# Nanobody substitutions at the surface of a Fic family protein

The target was a Fic family protein from Megasphaera.

Target sequence: MMPLEEKITLFHQIWQTLSDFEKNDWREEFRIRFTCDSTSLDGSPLTLLDVKMVLIDGIIPREMRVPDYESVRGHDRAWNFVRGRAKAGIPLTEGLIKDLHRLVVPLAKTAGTYREQAARIRGSQAAFPAGEDIGRLMKDLINRMDRDEISNPLEKAVRLHGEFSKIQPFLSGNGKTARLLTNYTLLERGYPPISIKSSHQEAYFQALEAYVVKGDELPLYQFLKGCMEERLDEFIAMYGKSYRDFFGTSCKEGAP

Starting nanobody, numbered sequentially along the chain: EVQLVESGGGLVKPGGSLRLSCAASGFITGIYGRFWFRQAPGKEREFVSAIYWFGITLYADSVKGRFTISRDNAKNSLYLQMNSLRAEDTAVYYCVTQRIGVYFNDQYWGQGTLVTVSS

Folding the sequences together gives this model.
Amino acid sequence: MMPLEEKITLFHQIWQTLSDFEKNDWREEFRIRFTCDSTSLDGSPLTLLDVKMVLIDGIIPREMRVPDYESVRGHDRAWNFVRGRAKAGIPLTEGLIKDLHRLVVPLAKTAGTYREQAARIRGSQAAFPAGEDIGRLMKDLINRMDRDEISNPLEKAVRLHGEFSKIQPFLSGNGKTARLLTNYTLLERGYPPISIKSSHQEAYFQALEAYVVKGDELPLYQFLKGCMEERLDEFIAMYGKSYRDFFGTSCKEGAP
Amino acid sequence: EVQLVESGGGLVKPGGSLRLSCAASGFITGIYGRFWFRQAPGKEREFVSAIYWFGITLYADSVKGRFTISRDNAKNSLYLQMNSLRAEDTAVYYCVTQRIGVYFNDQYWGQGTLVTVSS
């Protein structure tokens, strides 16, 4: 079995051989997949086809409810924001998180503002912080992420995801925001992004519960690692037939 | 804006040693690899050594066994230890950092440091 880091290296070696069309096709496939998966985890009934129609074709299906449409569009704008910030290498800050949240829930009066109310998650045994503590907890989280020089990007993403979820800093949109922040952390470090399929939601929520309630980050790490490996294996299978140059350098002499 | 600054070049006798350093200014993430290239007067630029993310190293045949690439991620620095130097090692040495992701592919080059190996 190939270690994750070697899979990521192989991914980048193959990626650099792809045409601009193939790269853009992959980016659009992920954009649609991630938007669909992430909104479905928060209850959206929209199918992958529905999301493609909204984001690519610019069509609003007659049966689509306004909140479902806005959820998809908001998540997509948030994704564009994440991509841009990761490309530019902009550090994670409270301001970035609040700006992201404004995009995720654009119609909410509380968009971009930490909650003052108690938080509950249906089906969770977690007890969440009081609203008066949110500012301090979020500041502490950002400082810990900034000071962590040891964790690899996936470990950082898992910790950010889990710690953010323990805090639940917003009245709504925390799940989508956490998933977007996960991909921000991966992208800025050159790791491929991940999507959590709704078919895996039970395992995802169980892993997240273990983190939030017990402080056990291993289940969430293994789950997100599995999500990443699934996409890497699919990519390598699709594009790697003629280019299985294991451990060959992507930085050939005189080339990127 | 990221800038790479090489240092440690100079004049050295054959058989001597030098240690090149490359410091990065500015914030840079997504480093796929760091490299040393060199260019002798009137010649094409050539690969010297690489260190990739996860620590894998690579060397040009002409320098294997004499040169050692290393890095210090905490200081955001890259090094090249050059031992048993020869006249043919005379060149301007460039530090290169490559940042790769699905939404970026950036290459940063330093301005170079001159190494002269002569009697």
């Amino acid at each position: 079995m190939m270690p994750l880091e070697e899979k990521i290296t192989l991914f980048h070696q193959i990626w650099q051989t792809l045409s601009d069309f193939e790269k853009n096709d992959w980016r659009e496939e992920f954009r649609i997949r991630f938007t669909c998966d992430s909104t479905s985890l928060d209850g959206s009934p929209l199918t992958l086809l529905d999301v493609k129609m909204v984001l690519i074709d610019g069509i609003i299906p007659r049966e689509m409810r306004v909140p479902d449409y806005e959820s998809v569009r908001g998540h997509d704008r948030a994704w564009n924001f994440v991509r841009g910030r990761a490309k530019a290498g902009i550090p994670l800050t409270e301001g970035l998180i609040k700006d992201l949240h404004r995009l995720v829930v654009p119609l909410a009066k509380t968009a971009g503002t930490y909650r003052e109310q108690a938080a509950r998650i249906r089906g969770s045994q977690a007890a969440f912080p009081a609203g008066e503590d949110i500012g301090r907890l979020m500041k502490d989280l950002i400082n810990r992420m900034d000071r962590d020089e040891i964790s690899n990007p996936l470990e950082k993403a898992v910790r950010l995801h889990g710690e953010f979820s323990k805090i639940q800093p917003f009245l709504s949109g925390n799940g989508k925001t956490a998933r977007l922040l996960t991909n921000y952390t991966l992208l800025e470090r050159g790791y491929p992004p991940i999507s959590i399929k709704s078919s895996h939601q039970e395992a995802y929520f169980q892993a997240l519960e273990a983190y939030v309630v017990k402080g056990d980050e291993l289940p969430l790490y293994q789950f997100l690692k599995g999500c990443m490996e699934e996409r890497l294996d699919e990519f390598i299978a699709m594009y790697g037939k003629s280019y299985r140059d294991f451990f060959g350098t992507s930085c050939k002499e005189g080339a990127p | 804006e990221v800038q790479l600054v090489e240092s440690g070049g100079g004049l050295v006798k054959p058989g001597g040693s030098l240690r090149l350093s490359c410091a990065a200014s500015g914030f840079i993430t997504g480093i796929y690899g760091r490299f040393w290239f060199r260019q002798a007067p009137g010649k094409e630029r050539e690969f010297v050594s690489a260190i990739y993310w996860f620590g894998i190293t690579l060397y040009a045949d002409s320098v294997k066994g004499r040169f050692t690439i290393s890095r210090d991620n905490a200081k955001n620095s890259l090094y090249l230890q050059m031992n048993s130097l020869r006249a043919e090692d005379t060149a301007v040495y460039y530090c290169v950092t490559q940042r790769i992701g699905v939404y970026f592919n950036d290459q940063y080059w330093g301005q170079g440091t001159l190494v002269t190996v002569s009697s």

Every structure and binding outcome described here was computationally predicted, not measured.

## The CDR2 and CDR3 loops

The first mutant combined Y52F in CDR2 with R99W and I100L in CDR3, and it ranked far lower than the starting design. The binder's Arg99 had hydrogen-bonded to the backbone of target Ala86 and Lys87, while Ile100 had rested against target His12 and Tyr52 had only grazed target Cys251. The mutant could not be placed reliably on the target. Tryptophan lacks arginine's flexible reach toward backbone carbonyls, a plausible cause, although the substitutions were not separated.

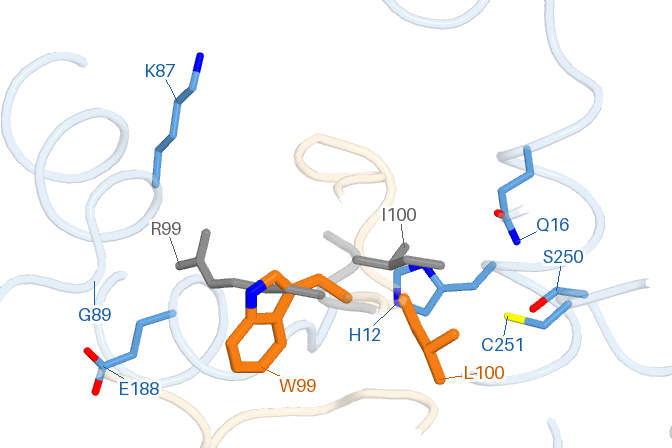
R99W and I100L, laid onto the starting pose, with old side chains in gray, new ones in orange and target residues, including His12 and Lys87, in blue. Dashes in these pictures mark polar contacts in a single prediction; only those that persist from model to model count as bonds in the text.

Pairing Y52W with the CDR3 substitution Q98K gave a predicted loss. Binder Gln98 had leaned on Pro256 at the target's C-terminus. Trp52 now took up that contact, while Lys98 found no stable partner, and binder Thr29 lost its hydrogen bond to the backbone of target Glu188. The new ring contact apparently did not make up for these losses.

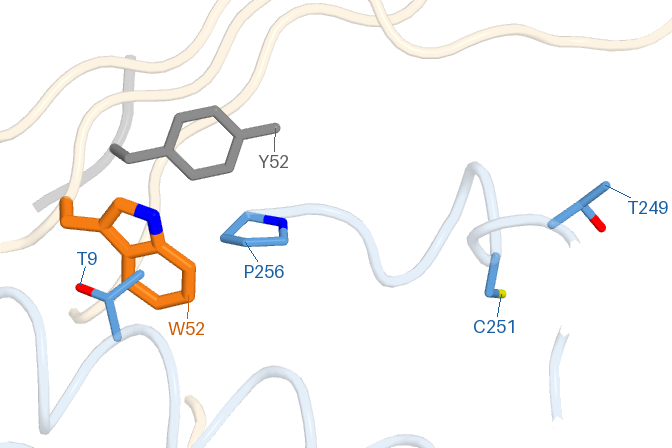
Y52W with target Thr9, Thr249, Cys251 and Pro256.

With W53H and L58V in CDR2 and V102L in CDR3, predicted binding was sharply reduced. Binder Trp53 had lain against target His12, Gly190 and Tyr191, and Val102 had nestled among target Phe11, Trp15 and Trp26, whereas Leu58 had made no lasting contact. No dependable binding geometry emerged. A smaller, more polar ring at 53 or crowding of the aromatic pocket by Leu102 could each have been responsible.

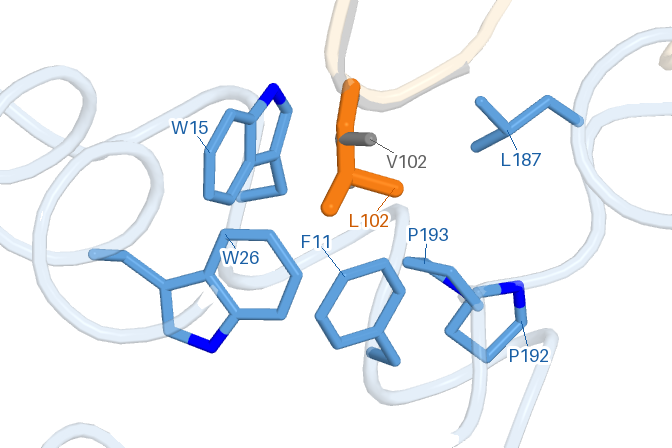
V102L among target Phe11, Trp15, Trp26 and Leu187.

The single CDR3 substitution F104I underperformed severely in silico. Binder Phe104 had sat against Lys87 and Leu187, on separate target helices, and with isoleucine the position of the whole nanobody became uncertain. A flat ring can cover both a leucine and the hydrocarbon stem of a lysine, a span that the shorter, branched isoleucine probably could not match.

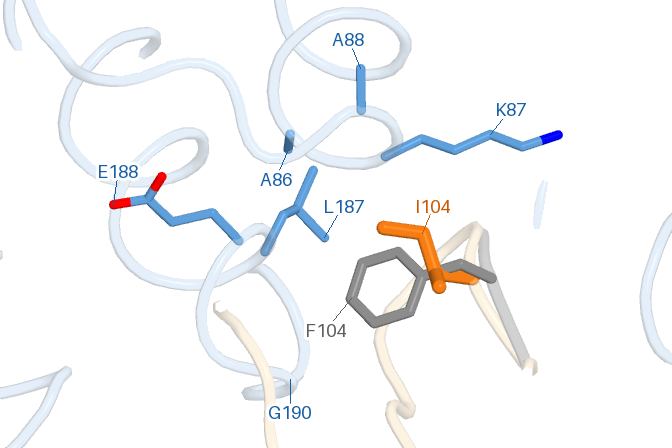
F104I, overlaid on the starting pose, near target Ala86, Lys87 and Leu187.

F104L, at the same position, also ranked far lower. Leucine branches farther from the backbone than isoleucine does, yet it too gave no trustworthy complex. Hydrophobicity alone therefore seemed insufficient beside target Lys87 and Leu187, and the size or shape of the ring probably mattered.

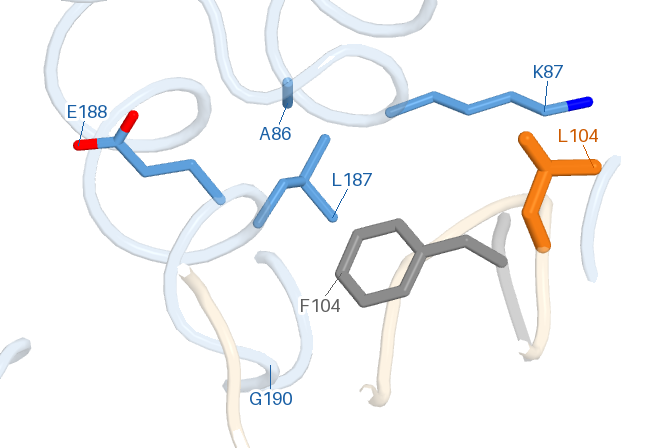
F104L, overlaid on the starting pose, beside target Lys87 and Leu187.

A large predicted loss followed from G30E in CDR1 together with Y52A and F104T. Binder Gly30 had shared a backbone hydrogen bond with target Glu188, so the new glutamate may have put like charges together. Alanine removed the lightly engaged ring at 52, and threonine removed the ring against target Lys87 and Leu187. The mutant had no convincing placement, consistent with the other replacements of Phe104, though any of its substitutions could have contributed.

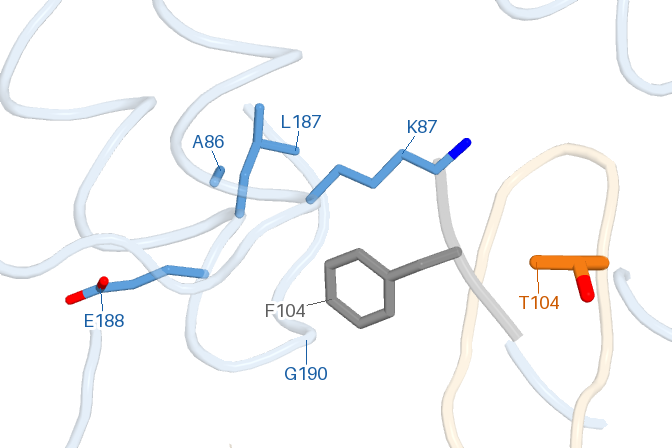
F104T, set onto the starting pose, with target Lys87, Leu187 and Glu188.

The CDR2 mutant carrying Y52V and F54D ranked far lower, leaving the starting sequence as the working design. Binder Phe54 had contacted target Glu5 and Tyr191, whereas Tyr52 had been marginal. No reliable complex was available to inspect, but aspartate would have removed an aromatic contact and brought a negative charge near target Glu5, making it the likelier cause.

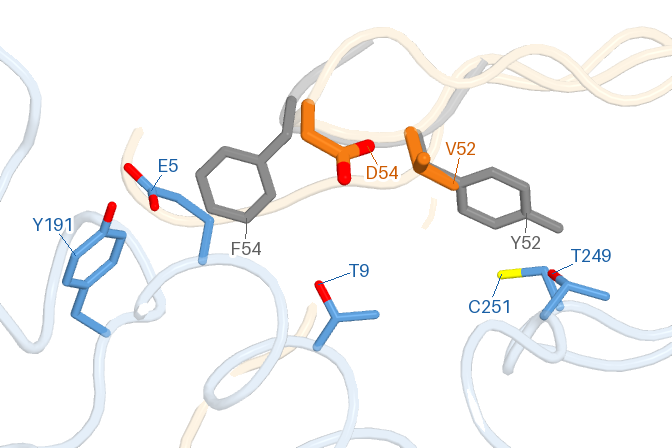
F54D and Y52V, set onto the starting pose, with target Glu5, Tyr191 and Cys251.

## Along the target's helices

Y52W combined with N105D in CDR3 produced a predicted gain, and this mutant became the working design. The nanobody shifted, and Trp52 lay against Thr9, His12 and Gln13 of the target's N-terminal helix, a surface suited to a broad indole ring. Where Asn105 had merely brushed target Gln16, Asp105 formed a salt bridge with target Arg27.

Binder Ile31, Phe47 and Ile56 also gained contacts with target Arg189, Phe247 and Glu6, respectively. In exchange, binder Thr29 and Gly30 lost their hydrogen bonds to target Glu188, and Trp53 left target Tyr191. Because Y52W had also appeared in a losing mutant, its value may have depended on the accompanying substitution, and neither change could be credited alone.

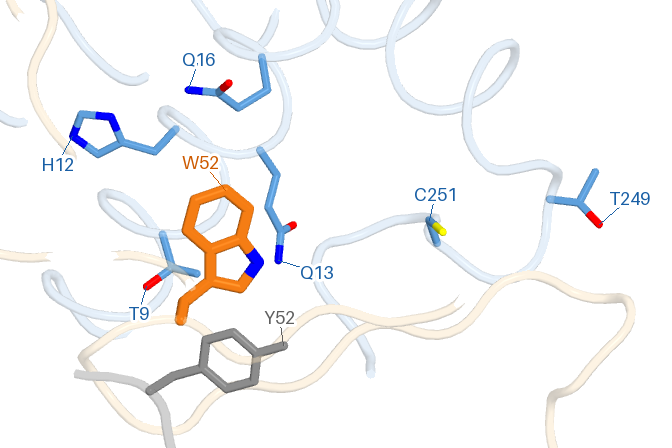
Y52W with target Thr9, His12, Gln13 and Gln16.

R99K and Y103R, both in CDR3, greatly reduced predicted binding relative to the new working design. Binder Tyr103 had fitted among target Arg27, Trp79, Arg83 and Leu187, and Arg99 had bonded to the backbone of target Ala86 and Lys87. The mutant found no well-defined position. An arginine at 103 was probably repelled by the target's arginines, and lysine at 99 may have reproduced the backbone bonds poorly.

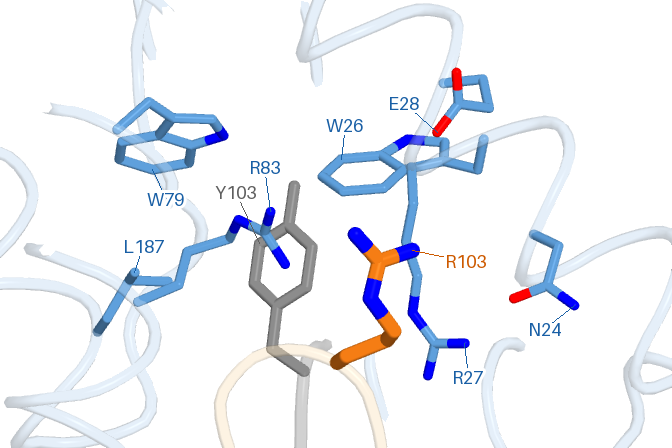
Y103R, superimposed on the working design's pose, among target Arg27, Trp79, Arg83 and Leu187.

On its own, I100E caused a large predicted loss. Binder Ile100 had been in contact with target His12 and Gly190, and glutamate left no credible model of the complex. A carboxylate is costly to strip of water, and this site presumably offered too little in return.

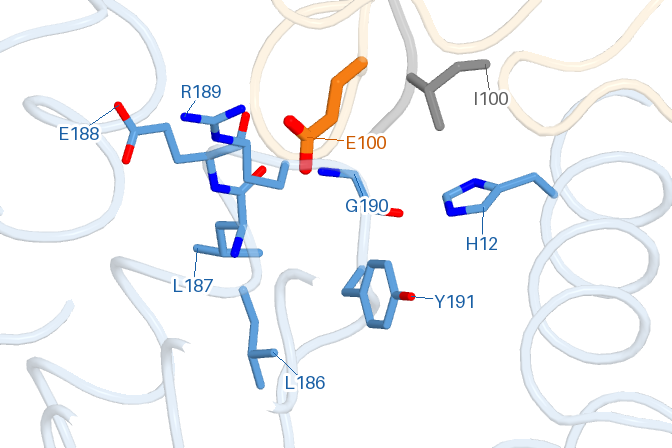
I100E, superimposed on the working design's pose, near target His12, Glu188 and Gly190.

V102M ranked lower than the working design. Like valine, binder Met102 touched target Phe11 and Trp15 and kept a hydrogen bond from its backbone to target Arg27. However, it traded contact with target Trp26 for packing against Arg27 and Pro193, and the salt bridge from binder Asp105 disappeared. The longer side chain seemed to disturb the surroundings of a pocket that valine already filled.

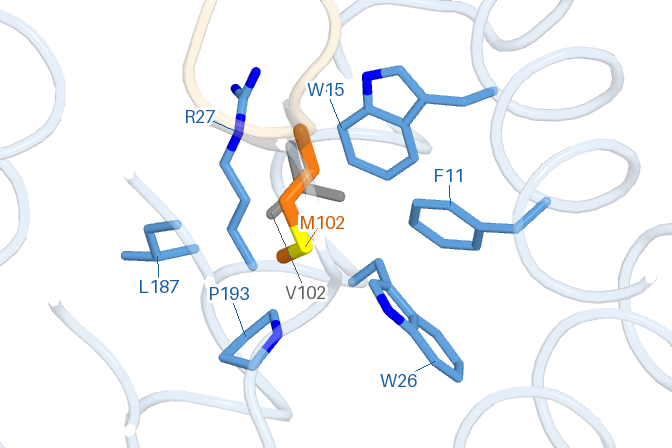
V102M with target Phe11, Trp15, Trp26, Arg27 and Pro193.

## The target's C-terminal tail and the region around Gly190

Predicted binding improved with L58N in CDR2, which was carried forward. Binder Leu58 had made nonpolar contacts with target Phe247 and Cys251. Asn58 stayed against Phe247 and added hydrogen bonds to target Gln13 and Ser250, linking the N-terminal helix to the tail. Binder Phe47, Ile51 and Trp52 also picked up target Phe246, Glu253 and Phe247, respectively. Asparagine is close to leucine in size but can donate and accept hydrogen bonds, which likely suited this partly polar site.

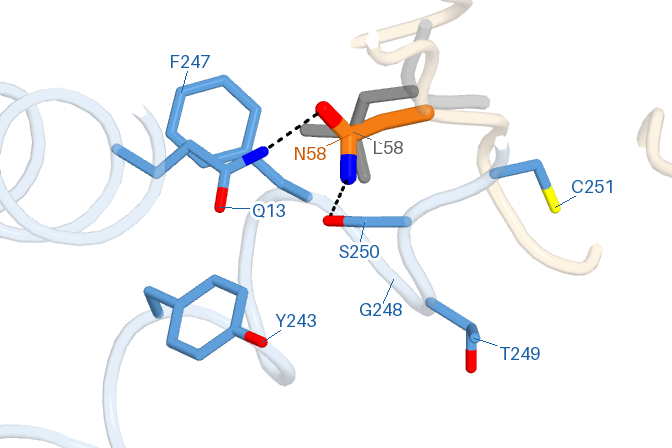
L58N with target Gln13, Phe247, Ser250 and Cys251.

The I100N mutant underperformed in silico. Binder Asn100 touched target Gly190 instead of His12, and binder Ile31 lost target Arg189. New contacts from binder Tyr32 to target His12 and from Tyr103 to target Trp26 did not compensate, nor did a salt bridge between Asp105 and target Lys23. Together with I100E, this suggested that position 100 preferred a nonpolar side chain and tolerated a neutral amide better than a negative charge.

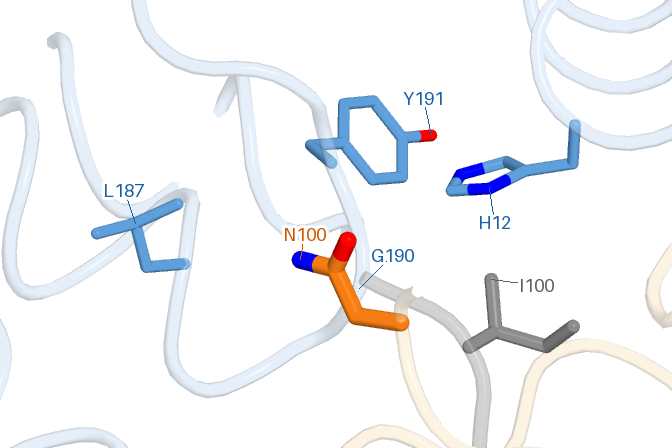
I100N with target His12, Leu187, Gly190 and Tyr191.

A mutant with I28R in CDR1 and W53Y and Y59R in CDR2 outperformed the working design in silico and replaced it. Binder Ile28 had lacked a consistent partner, but Arg28 hydrogen-bonded to the backbone of target Lys87. Tyr59 had only skimmed the tail, whereas Arg59 bonded to the backbone of target Thr249, Ala255 and Pro256 and rested on Cys251. Trp53 had by then disengaged, and Tyr53 scarcely reached target Arg189.

Elsewhere, binder Thr68 gained target Gly254, while Ile31 and Thr57 lost their packing against target Arg189 and Glu253. Arginine's ability to reach exposed backbone carbonyls offered a reasonable explanation, although no substitution was tested separately.

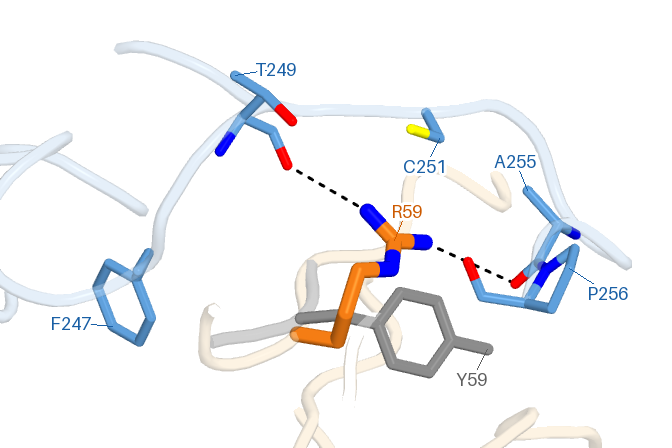
Y59R with target Thr249, Cys251, Ala255 and Pro256.

T29N and F35R, both in CDR1, brought a predicted loss. Binder Asn29 turned a faint contact with target Glu188 into a hydrogen bond, and position 35 went from grazing target Phe247 to grazing Gln16. However, the binder's framework residues Phe37 and Phe47 lost target Phe246, and Asn58 lost its bond to the backbone of target Thr249. A charge at 35 may have unsettled this aromatic patch, though the pair of substitutions left that uncertain.

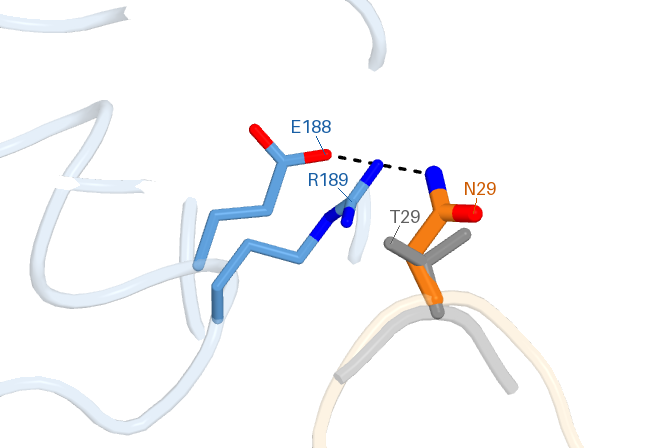
T29N beside target Glu188 and Arg189.

Combining N58F, R99K and Y103R gave a mutant that ranked far lower. Its placement on the target was unresolved. Phenylalanine could not have supplied the side-chain hydrogen bonds of binder Asn58 to target Gln13 and Ser250, and the CDR3 pair again altered the residues facing target Lys87, Arg27 and Arg83. Since that pair had already produced a large loss, little could be inferred about N58F itself.

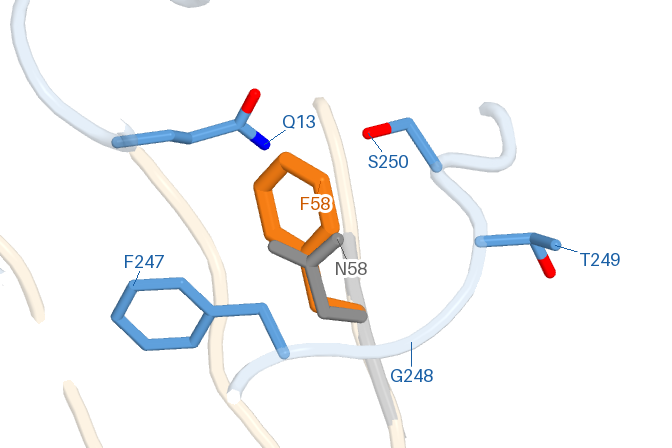
N58F, laid onto the working design's pose, near target Gln13, Phe247 and Ser250.

## The interface as a whole

The best design carried I28R, Y52W, W53Y, L58N, Y59R and N105D. It ranked far higher than the start, and its interface was predicted with confidence.

Final sequence: EVQLVESGGGLVKPGGSLRLSCAASGFRTGIYGRFWFRQAPGKEREFVSAIWYFGITNRADSVKGRFTISRDNAKNSLYLQMNSLRAEDTAVYYCVTQRIGVYFDDQYWGQGTLVTVSS

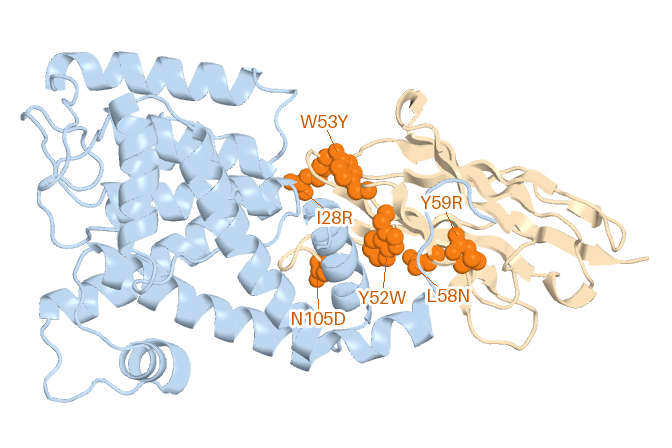
The whole final complex, with the target in pale blue, the binder in pale orange and side chains that differ from the start as orange spheres.

In CDR3, the predictions favored closely fitted nonpolar and aromatic side chains: Ile100 against target His12, a compact Val102 among target Phe11, Trp15 and Trp26, Tyr103 beside target Trp79 and its neighboring arginines, and Phe104 across target Lys87 and Leu187. Single substitutions made the evidence clearest at 100, 102 and 104. Support for Asp105 was weaker, since its salt bridge was not among the final contacts.

In CDR2, they favored aromatic rings at 52 and 54 along the target's N-terminal helix, and a small hydrogen-bonding amide at 58 between target Gln13 and Ser250. Binder arginines at 28, 59 and 99 engaged the target's backbone, while framework Phe37 and Phe47 covered target Phe246. Of these, only Asn58 was tested in isolation.

The predictions disfavored polar or acidic residues at 100, a longer side chain at 102 and loss of the ring at 104. More tentatively, because the evidence came from combined substitutions, they argued against a negative charge at 54 and a positive charge at 35 or 103.